The starting design is a 115-residue nanobody directed at CbtA, a cytoskeleton-binding toxin from Escherichia coli.

Target sequence: MKTLPVLPGQAASSRPSPVEIWQILLSRLLDQHYGLTLNDTPFADERVIEQHIEAGISLCDAVNFLVEKYALVRTDQPGFSACTRSQLINSIDILRARRATGLMTRDNYRTVNNITLGKYPEAK

Starting nanobody: QLQLVESGGGLVQAGGSMRLSCAASRNTARMVMGWHRQAPGKQRELVAKIKASDTDYADSVKGRFTISRDNTKNTVYLQMNSLKVEDTAVYYCAAYDPWEGTIYWGQGTQVTVSS

The two are predicted to dock like this:
């Protein structure tokens, strides 16, 4: 089992960068809902993530564009083939991923919210 | 290839209004279109984006700016009202093509708000 290192607070800030927040949340969302890793997608390349953040693409849209382009199928649905629910993720899936990865704290809540909505960078 | 050309920038007094246009060289109806801005010494930031009819805005411009699109003209607009000196920046049009996975940028248009 692999976890991202927890960066200790010291003389320099330990807050994750926007790219790191995308990596954490994409990894969680891809694994949880599709059984994929970042390396299975163009988001393995940090520069691709940087472009999407700079362009203001929301995290939800970024995942759902992959789902539509590659006809991905959710692995977290019931195994019975009678399910006809959408293969897309939604804002609830984003919130659950933030909660599961420690990205819903008082210290990071607004920054992470803005990054996931494609509103970063934001002037304070 | 997609070419984006911004127009409509210039000098305006605080409290005034201005409309920016972004003309695209081909159909952009399925793309995510956006306006970004970069003030001197600052990072480029999202101002507004539109996907189909869904719009979203930076908190600093919400209620003052309106993004819209005319797909018959392949053009996206930014109506800017109640302008502030802080809105002074180069404004860039952006288009994200989800099929190609490609982001296109215009060359920018200067907006200067004087007090």
């Amino acid at each position: 089992m692999k976890t991202l290192p927890v960066l200790p607070g010291q003389a320099a800030s330990s807050r994750p960068s926007p790219v790191e927040i995308w990596q954490i949340l994409l990894s969680r969302l891809l694994d949880q809902h599709y059984g994929l890793t970042l390396n299975d997608t163009p988001f393995a390349d940090e520069r691709v993530i940087e472009q999407h953040i700079e362009a203001g693409i929301s995290l939800c849209d970024a995942v759902n564009f992959l789902v539509e382009k590659y006809a991905l199928v959710r692995t977290d649905q019931p195994g019975f083939s009678a399910c006809t629910r959408s293969q897309l993720i939604n804002s609830i899936d984003i919130l659950r991923a933030r909660r599961a990865t420690g990205l819903m704290t008082r210290d990071n809540y607004r920054t992470v919210n803005n990054i996931t909505l494609g509103k970063y960078p934001e002037a304070k | 290839q997609l070419q984006l050309v911004e127009s409509g920038g210039g000098l305006v007094q605080a409290g005034g209004s201005m409309r920016l246009s972004c003309a695209a060289s081909r159909n952009t109806a399925r793309m995510v279109m956006g306006w970004h801005r970069q003030a001197p010494g600052k990072q480029r930031e999202l101002v507004a984006k539109i996907k189909a009819s869904d719009t979203d805005y930076a908190d600093s411009v919400k209620g003052r700016f309106t993004i819209s699109r005319d797909n018959t003209k392949n053009t996206v607009y930014l109506q800017m009202n109640s302008l502030k000196v802080e809105d002074t920046a180069v404004y860039y049009c952006a288009a994200y093509d989800p099929w190609e996975g490609t982001i296109y940028w215009g060359q920018g248009t200067q907006v200067t708000v004087s007090s």

All structures and binding effects here are computed, not measured. Residues are numbered sequentially along each chain, without an antibody numbering scheme.

The nanobody sits across target helices and neighboring loops. Its V32 (CDR1), Y96 and P98 (CDR3) gather around a hydrophobic patch formed by target I57 and F65, and Y96 also hydrogen-bonds to target H52. Further along CDR3, W99 meets target K69, and I103 lies against target Q51 and A55. Framework residues H36 and W105 touch target A55 and E54, respectively.

CDR2 makes mostly polar contacts. Binder K49 hydrogen-bonds to the target backbone, while K51 forms a salt bridge with target D61. Target K119 pairs with binder D56 and hydrogen-bonds to the backbone of binder Y57, but also lies near the like charge of binder K62.

## Variant 1: P98→F

Binder P98, which rests against target F65, becomes phenylalanine. The variant is predicted to bind more weakly, so the starting sequence remains the working design. F98 still touches target F65 but picks up no other partner. A second aromatic ring apparently does not make up for losing proline, which may help hold CDR3 in shape.

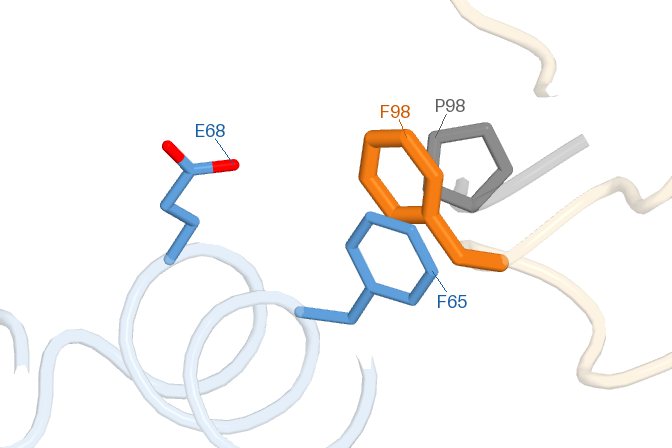
P98→F beside target F65 and E68, with the old side chain in gray, the new one in orange and target residues in blue. Here and below, any dashes link polar atoms that lie close in one sampled model; only those that persist from model to model count as bonds in the text.

## Variant 2: Y96→H

Histidine replaces binder Y96, which hydrogen-bonds to target H52 and nestles among H52, I57 and F65. Predicted binding is far weaker, and the mutation is dropped. The nanobody can no longer be placed reliably on the target, so there are no new contacts to interpret. The smaller, more polar ring probably cannot both cover the patch and supply tyrosine's hydrogen bond.

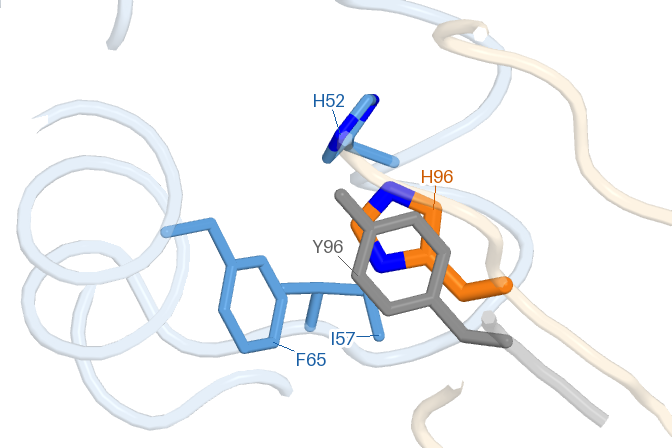
Y96→H with target H52, I57 and F65.

## Variant 3: W99→Y

Binder W99 leans on target K69 and hydrogen-bonds to it through the backbone. With tyrosine here, predicted binding is about the same, and the working design keeps W99. Y99 preserves both interactions, although binder K49 loses its bond to target L117. The two aromatic side chains seem to serve about equally well.

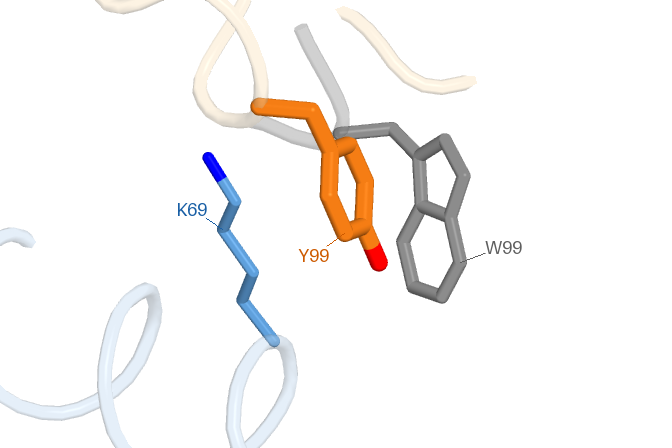
W99→Y next to target K69.

## Variant 4: M31→F + G101→L

Two binder residues without a steady target contact change together, M31 in CDR1 and G101 in CDR3. The variant is expected to be a stronger binder and becomes the working design. F31 still has no consistent partner, whereas L101 reaches target P42 and makes a backbone hydrogen bond to target Q51. This added contact is a plausible source of the gain, but the effects of the two mutations cannot be separated.

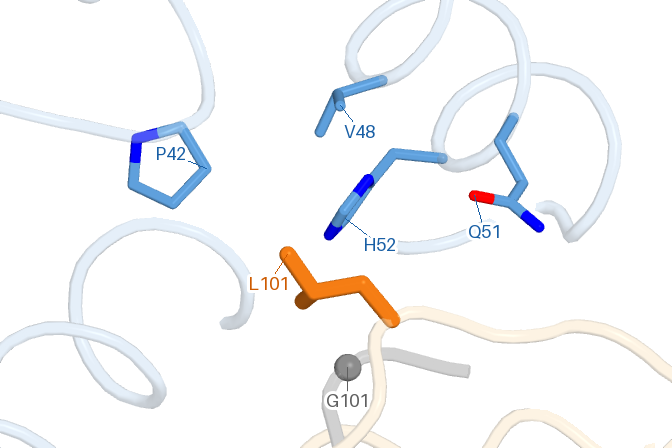
G101→L among target P42, V48, Q51 and H52.

## Variant 5: K49→L

In CDR2, leucine takes the place of K49, a hydrogen-bond donor to the backbone of target G56 and L117. The predicted effect is negative, and lysine stays. L49 touches target G56 but has no side-chain donor. Losing those bonds likely outweighs the new framework contacts, binder Q43 with target A123 and a salt bridge from binder R44 to target E54.

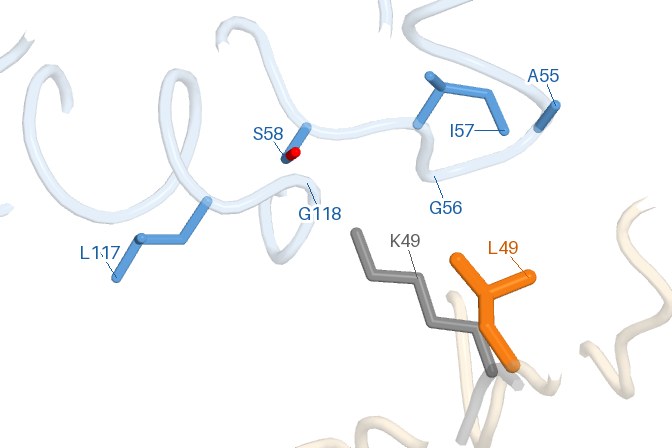
K49→L near target A55 to S58, L117 and G118.

## Variant 6: I103→V

Binder I103, lying against target Q51 and A55, is shortened by one carbon to valine. This variant comes out ahead in the prediction, and V103 is carried forward. Valine touches the same residues, so the contacts do not explain the gain. The smaller branched side chain may simply fit more easily against the helix.

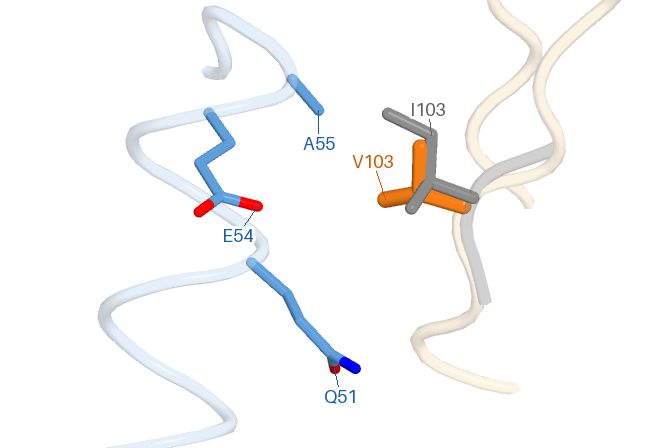
I103→V beside target Q51, E54 and A55.

## Variant 7: P98→S

Serine replaces binder P98 next to target F65. The result is expected to be a weaker binder and is set aside. S98 still meets F65, but CDR2 loses its K49 bond to target L117, its K51 packing against target D61 and its D56 salt bridge to target K119. New hydrogen bonds to target E122 and A123 come with a like-charge approach between binder D59 and E122. A more flexible CDR3 may unsettle the wider interface.

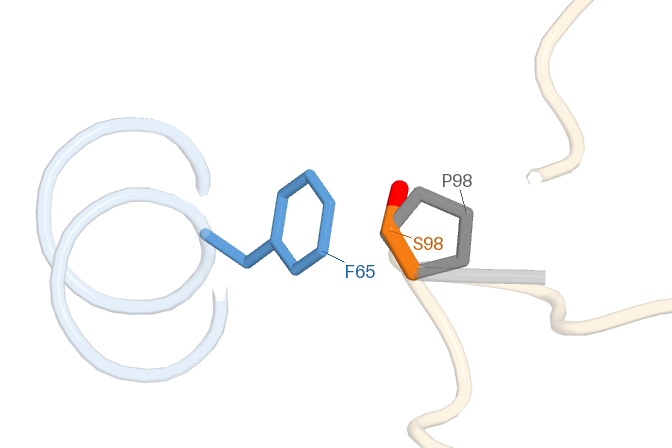
P98→S with target F65.

## Variant 8: V32→W

Binder V32, tucked against target I57 and F65, becomes tryptophan. The variant is predicted to bind far more weakly, so valine is retained. W32 keeps both neighbors and extends to target D61, while binder K51 loses its packing against D61 and F65, and binder K49 its bond to target L117. The large ring probably crowds CDR2, and new framework contacts with target Y120 and A123 do not compensate.

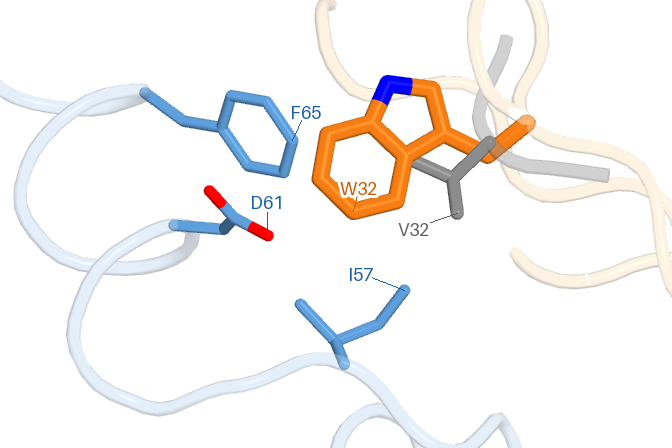
V32→W among target I57, D61 and F65.

## Variant 9: W99→D

Aspartate replaces binder W99, removing the ring that lies along target K69. Predicted binding is stronger, and D99 joins the working design. The backbone hydrogen bond to K69 survives, although the packing there is gone, as is a contact between binder L101 and target H52. A small, negatively charged side chain may suit the surroundings of a lysine better than a bulky ring, though no salt bridge is seen.

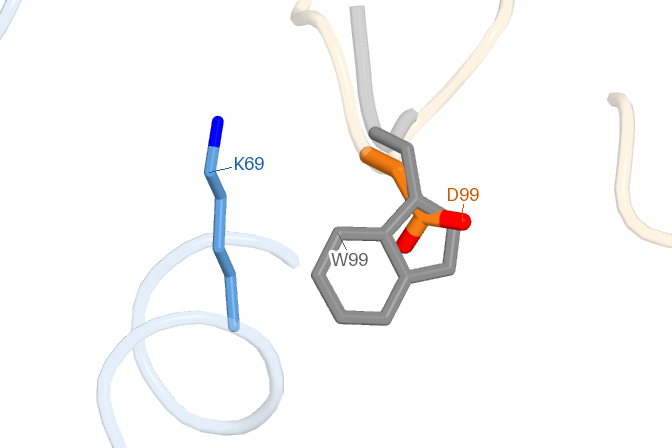
W99→D next to target K69.

## Variant 10: V32→Y

Tyrosine is placed at binder position 32, where valine contacts target I57 and F65. The variant comes out behind in the prediction and is not kept. Y32 touches only F65, and the nanobody shifts, gaining framework contacts with target E54 and Y120 while its K51 loses packing against target D61 and F65. As with tryptophan, the space appears too tight for an aromatic ring.

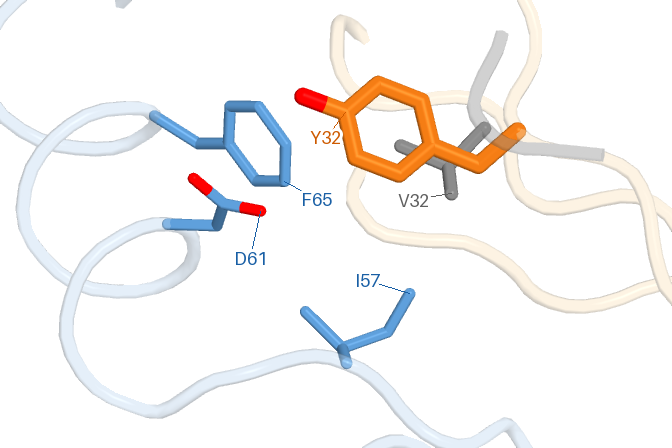
V32→Y with target I57, D61 and F65.

## Variant 11: K49→F + Y96→L

Hydrophobic residues replace binder K49, which bonds to the backbone of target G56 and L117, and binder Y96, which contacts target H52, I57 and F65. The predicted effect is strongly negative, and neither mutation is kept. No dependable binding arrangement emerges. Removing side-chain hydrogen bonds at both sites is a likely cause, but each mutation's share is unknown.

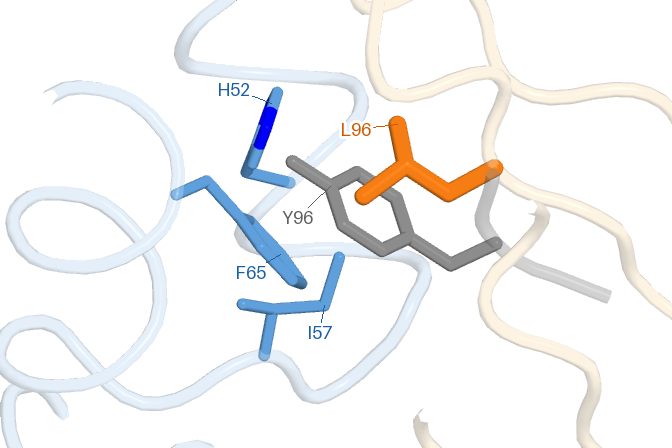
Y96→L beside target H52, I57 and F65.

## Variant 12: D99→V

Binder D99, whose backbone hydrogen-bonds to target K69, becomes valine. Predicted binding is weaker, so aspartate remains. V99 makes the same bond, which points to the side chain as the difference: a nonpolar, branched group probably suits this spot less well. Elsewhere, binder K51 loses packing against target D61, and binder Q43 gains contacts with target E122 and A123.

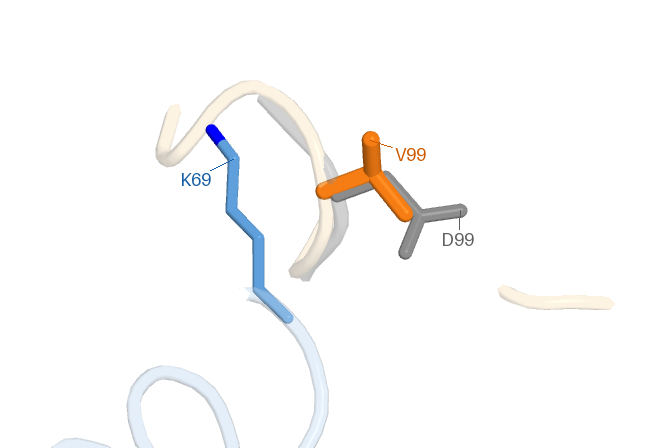
D99→V near target K69.

## Variant 13: K51→W + D99→Y

Binder K51 forms a salt bridge with target D61 and lies against F65, while binder D99 bonds to target K69. With both made aromatic, the variant is expected to be a much weaker binder and is discarded. W51 keeps only the F65 contact, and Y99 retains the backbone bond. CDR2 also loses its hydrogen bond to target L117 and its salt bridge to K119. Added bulk in CDR2 and removal of the aspartate may both contribute.

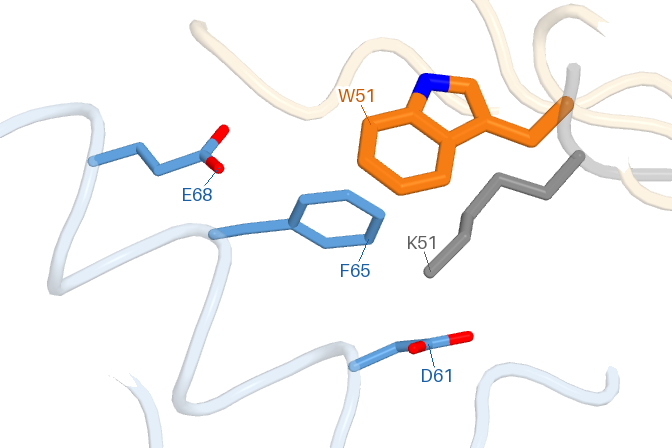
K51→W with target D61, F65 and E68.

## Variant 14: P98→I

Isoleucine replaces binder P98 against target F65. The variant is predicted to bind more weakly, and proline stays. I98 maintains that contact, but binder L101 leaves target P42 and binder K49 loses target L117, even as binder D59 gains a salt bridge to target K119. Aromatic, polar and aliphatic replacements all reach F65 yet fall short, suggesting that proline's backbone constraint is what matters.

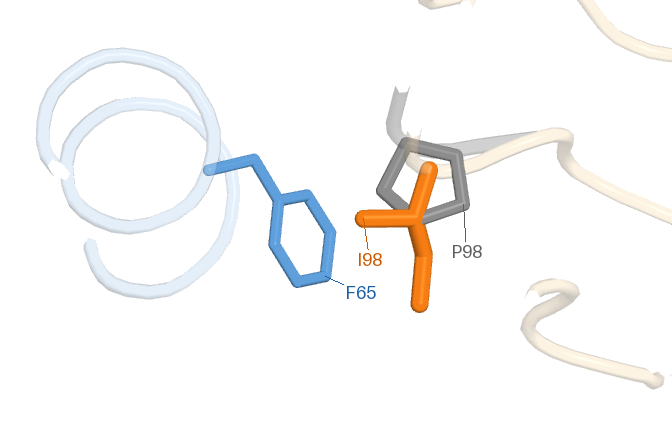
P98→I beside target F65.

## Variant 15: L101→N

Binder L101, in contact with target P42, becomes the similarly sized but polar asparagine. The predicted effect is negative, leaving leucine in place. N101 touches target H52 instead, and binder W105 loses contact with target A55. New framework contacts with target E54, P121 and A123 do not offset the change. A nonpolar side chain is likely the better partner for the ring of P42.

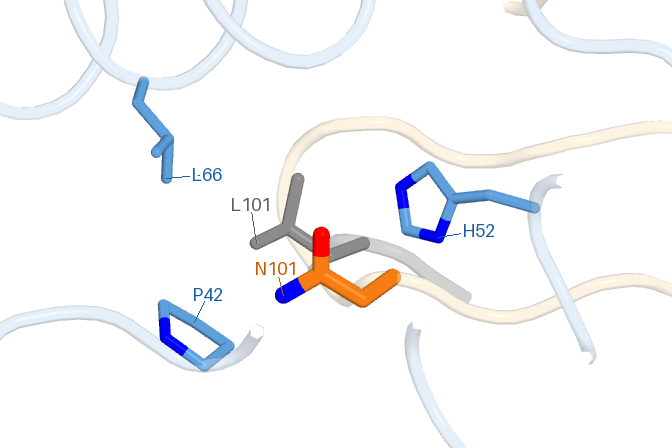
L101→N among target P42, H52 and L66.

## Variant 16: K51→N

Asparagine replaces binder K51, which reaches target F65 and pairs with D61. Predicted binding is slightly weaker, and the working design is unchanged. The shorter, neutral N51 only grazes those residues, and binder Q43 loses a contact with target P121. The small penalty suggests that the salt bridge makes a modest contribution.

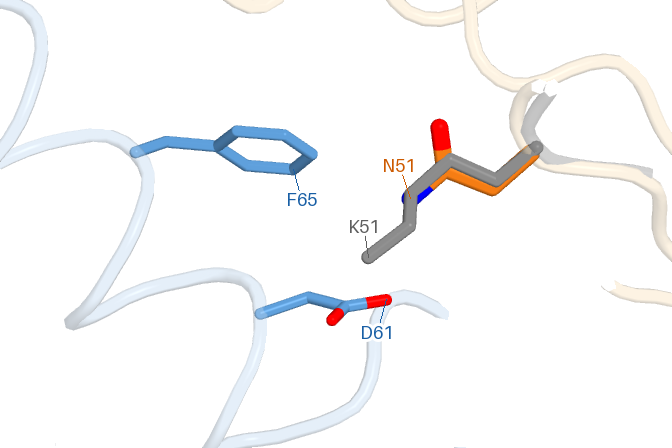
K51→N near target D61 and F65.

## Variant 17: K51→Q + D99→S

Neutral polar residues replace binder K51, the partner of target D61 and F65, and binder D99, beside target K69. The variant comes out about level in the prediction and is not adopted. Q51 makes little contact, S99 keeps the backbone bond, and binder L101 gains target F65 and K69 as several other contacts rearrange. Neither charge seems essential, although one mutation could be offsetting the other.

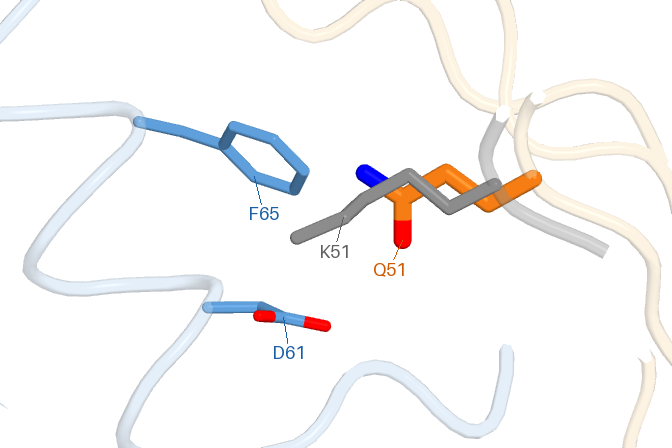
K51→Q with target D61 and F65.

## Variant 18: K51→Q + Y96→L

Glutamine replaces binder K51 at target D61 and F65, and leucine replaces binder Y96, the hydrogen-bond partner of target H52. The variant falls far behind in the prediction and is dropped. L96 still touches target H52, I57 and F65 but lacks the hydrogen bond, Q51 hardly reaches the target, and binder V32 loses F65. Since glutamine is tolerated alongside S99, losing tyrosine is the likelier cause, though it is not tested alone here.

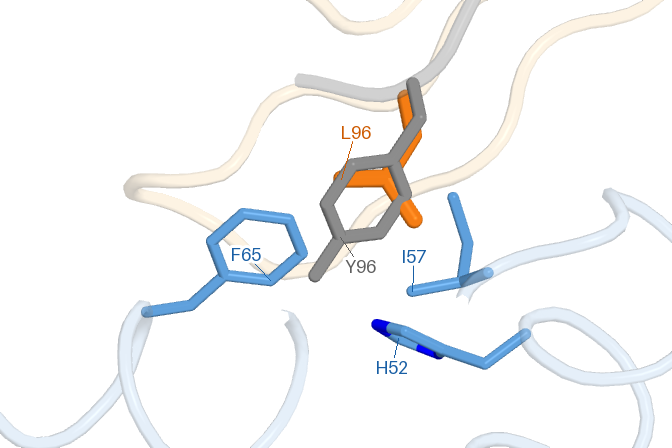
Y96→L among target H52, I57 and F65.

## The resulting design

The best design is variant 9, carrying M31→F + W99→D + G101→L + I103→V. It is predicted to bind far more tightly than the starting nanobody, and its interface is modelled with confidence.

Final sequence: QLQLVESGGGLVQAGGSMRLSCAASRNTARFVMGWHRQAPGKQRELVAKIKASDTDYADSVKGRFTISRDNTKNTVYLQMNSLKVEDTAVYYCAAYDPDELTVYWGQGTQVTVSS

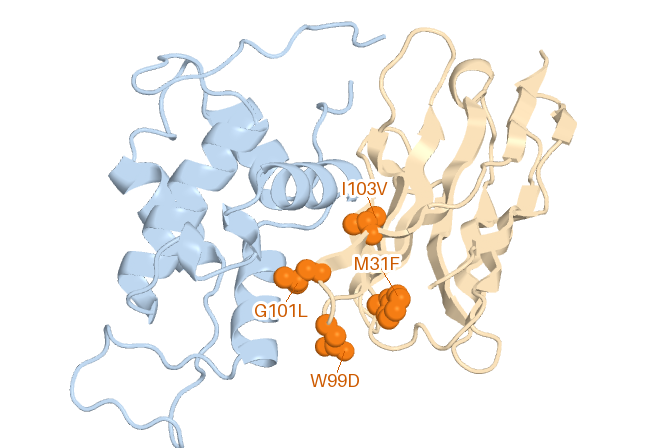
The whole final complex, with the target in pale blue, the binder in pale orange and side chains that differ from the start as orange spheres.

## What CbtA wants from a binder

The predictions favor a closely fitted core over target I57 and F65: a compact valine at binder position 32, proline at 98, and tyrosine at 96, which also hydrogen-bonds to target H52. Every variant lacking that tyrosine is predicted to bind far more weakly. Beside the core, they favor lysine at binder position 49 to bond with the backbone of target G56 and L117. Binder K51 appears to add a smaller benefit at target D61.

Along CDR3, the preference is for a small polar residue at 99, with aspartate best supported, leucine at 101 against target P42, and valine at 103 against target Q51 and A55. Binder F31 is retained, but its own contribution is unknown.

The predictions argue against aromatic bulk at binder position 32 and possibly 51, replacing the proline, or trading the hydrogen bonds of K49 and Y96 for hydrophobic contact alone. Extra framework contacts with the target's C-terminal tail are a poor guide, since they repeatedly appear in variants expected to bind more weakly.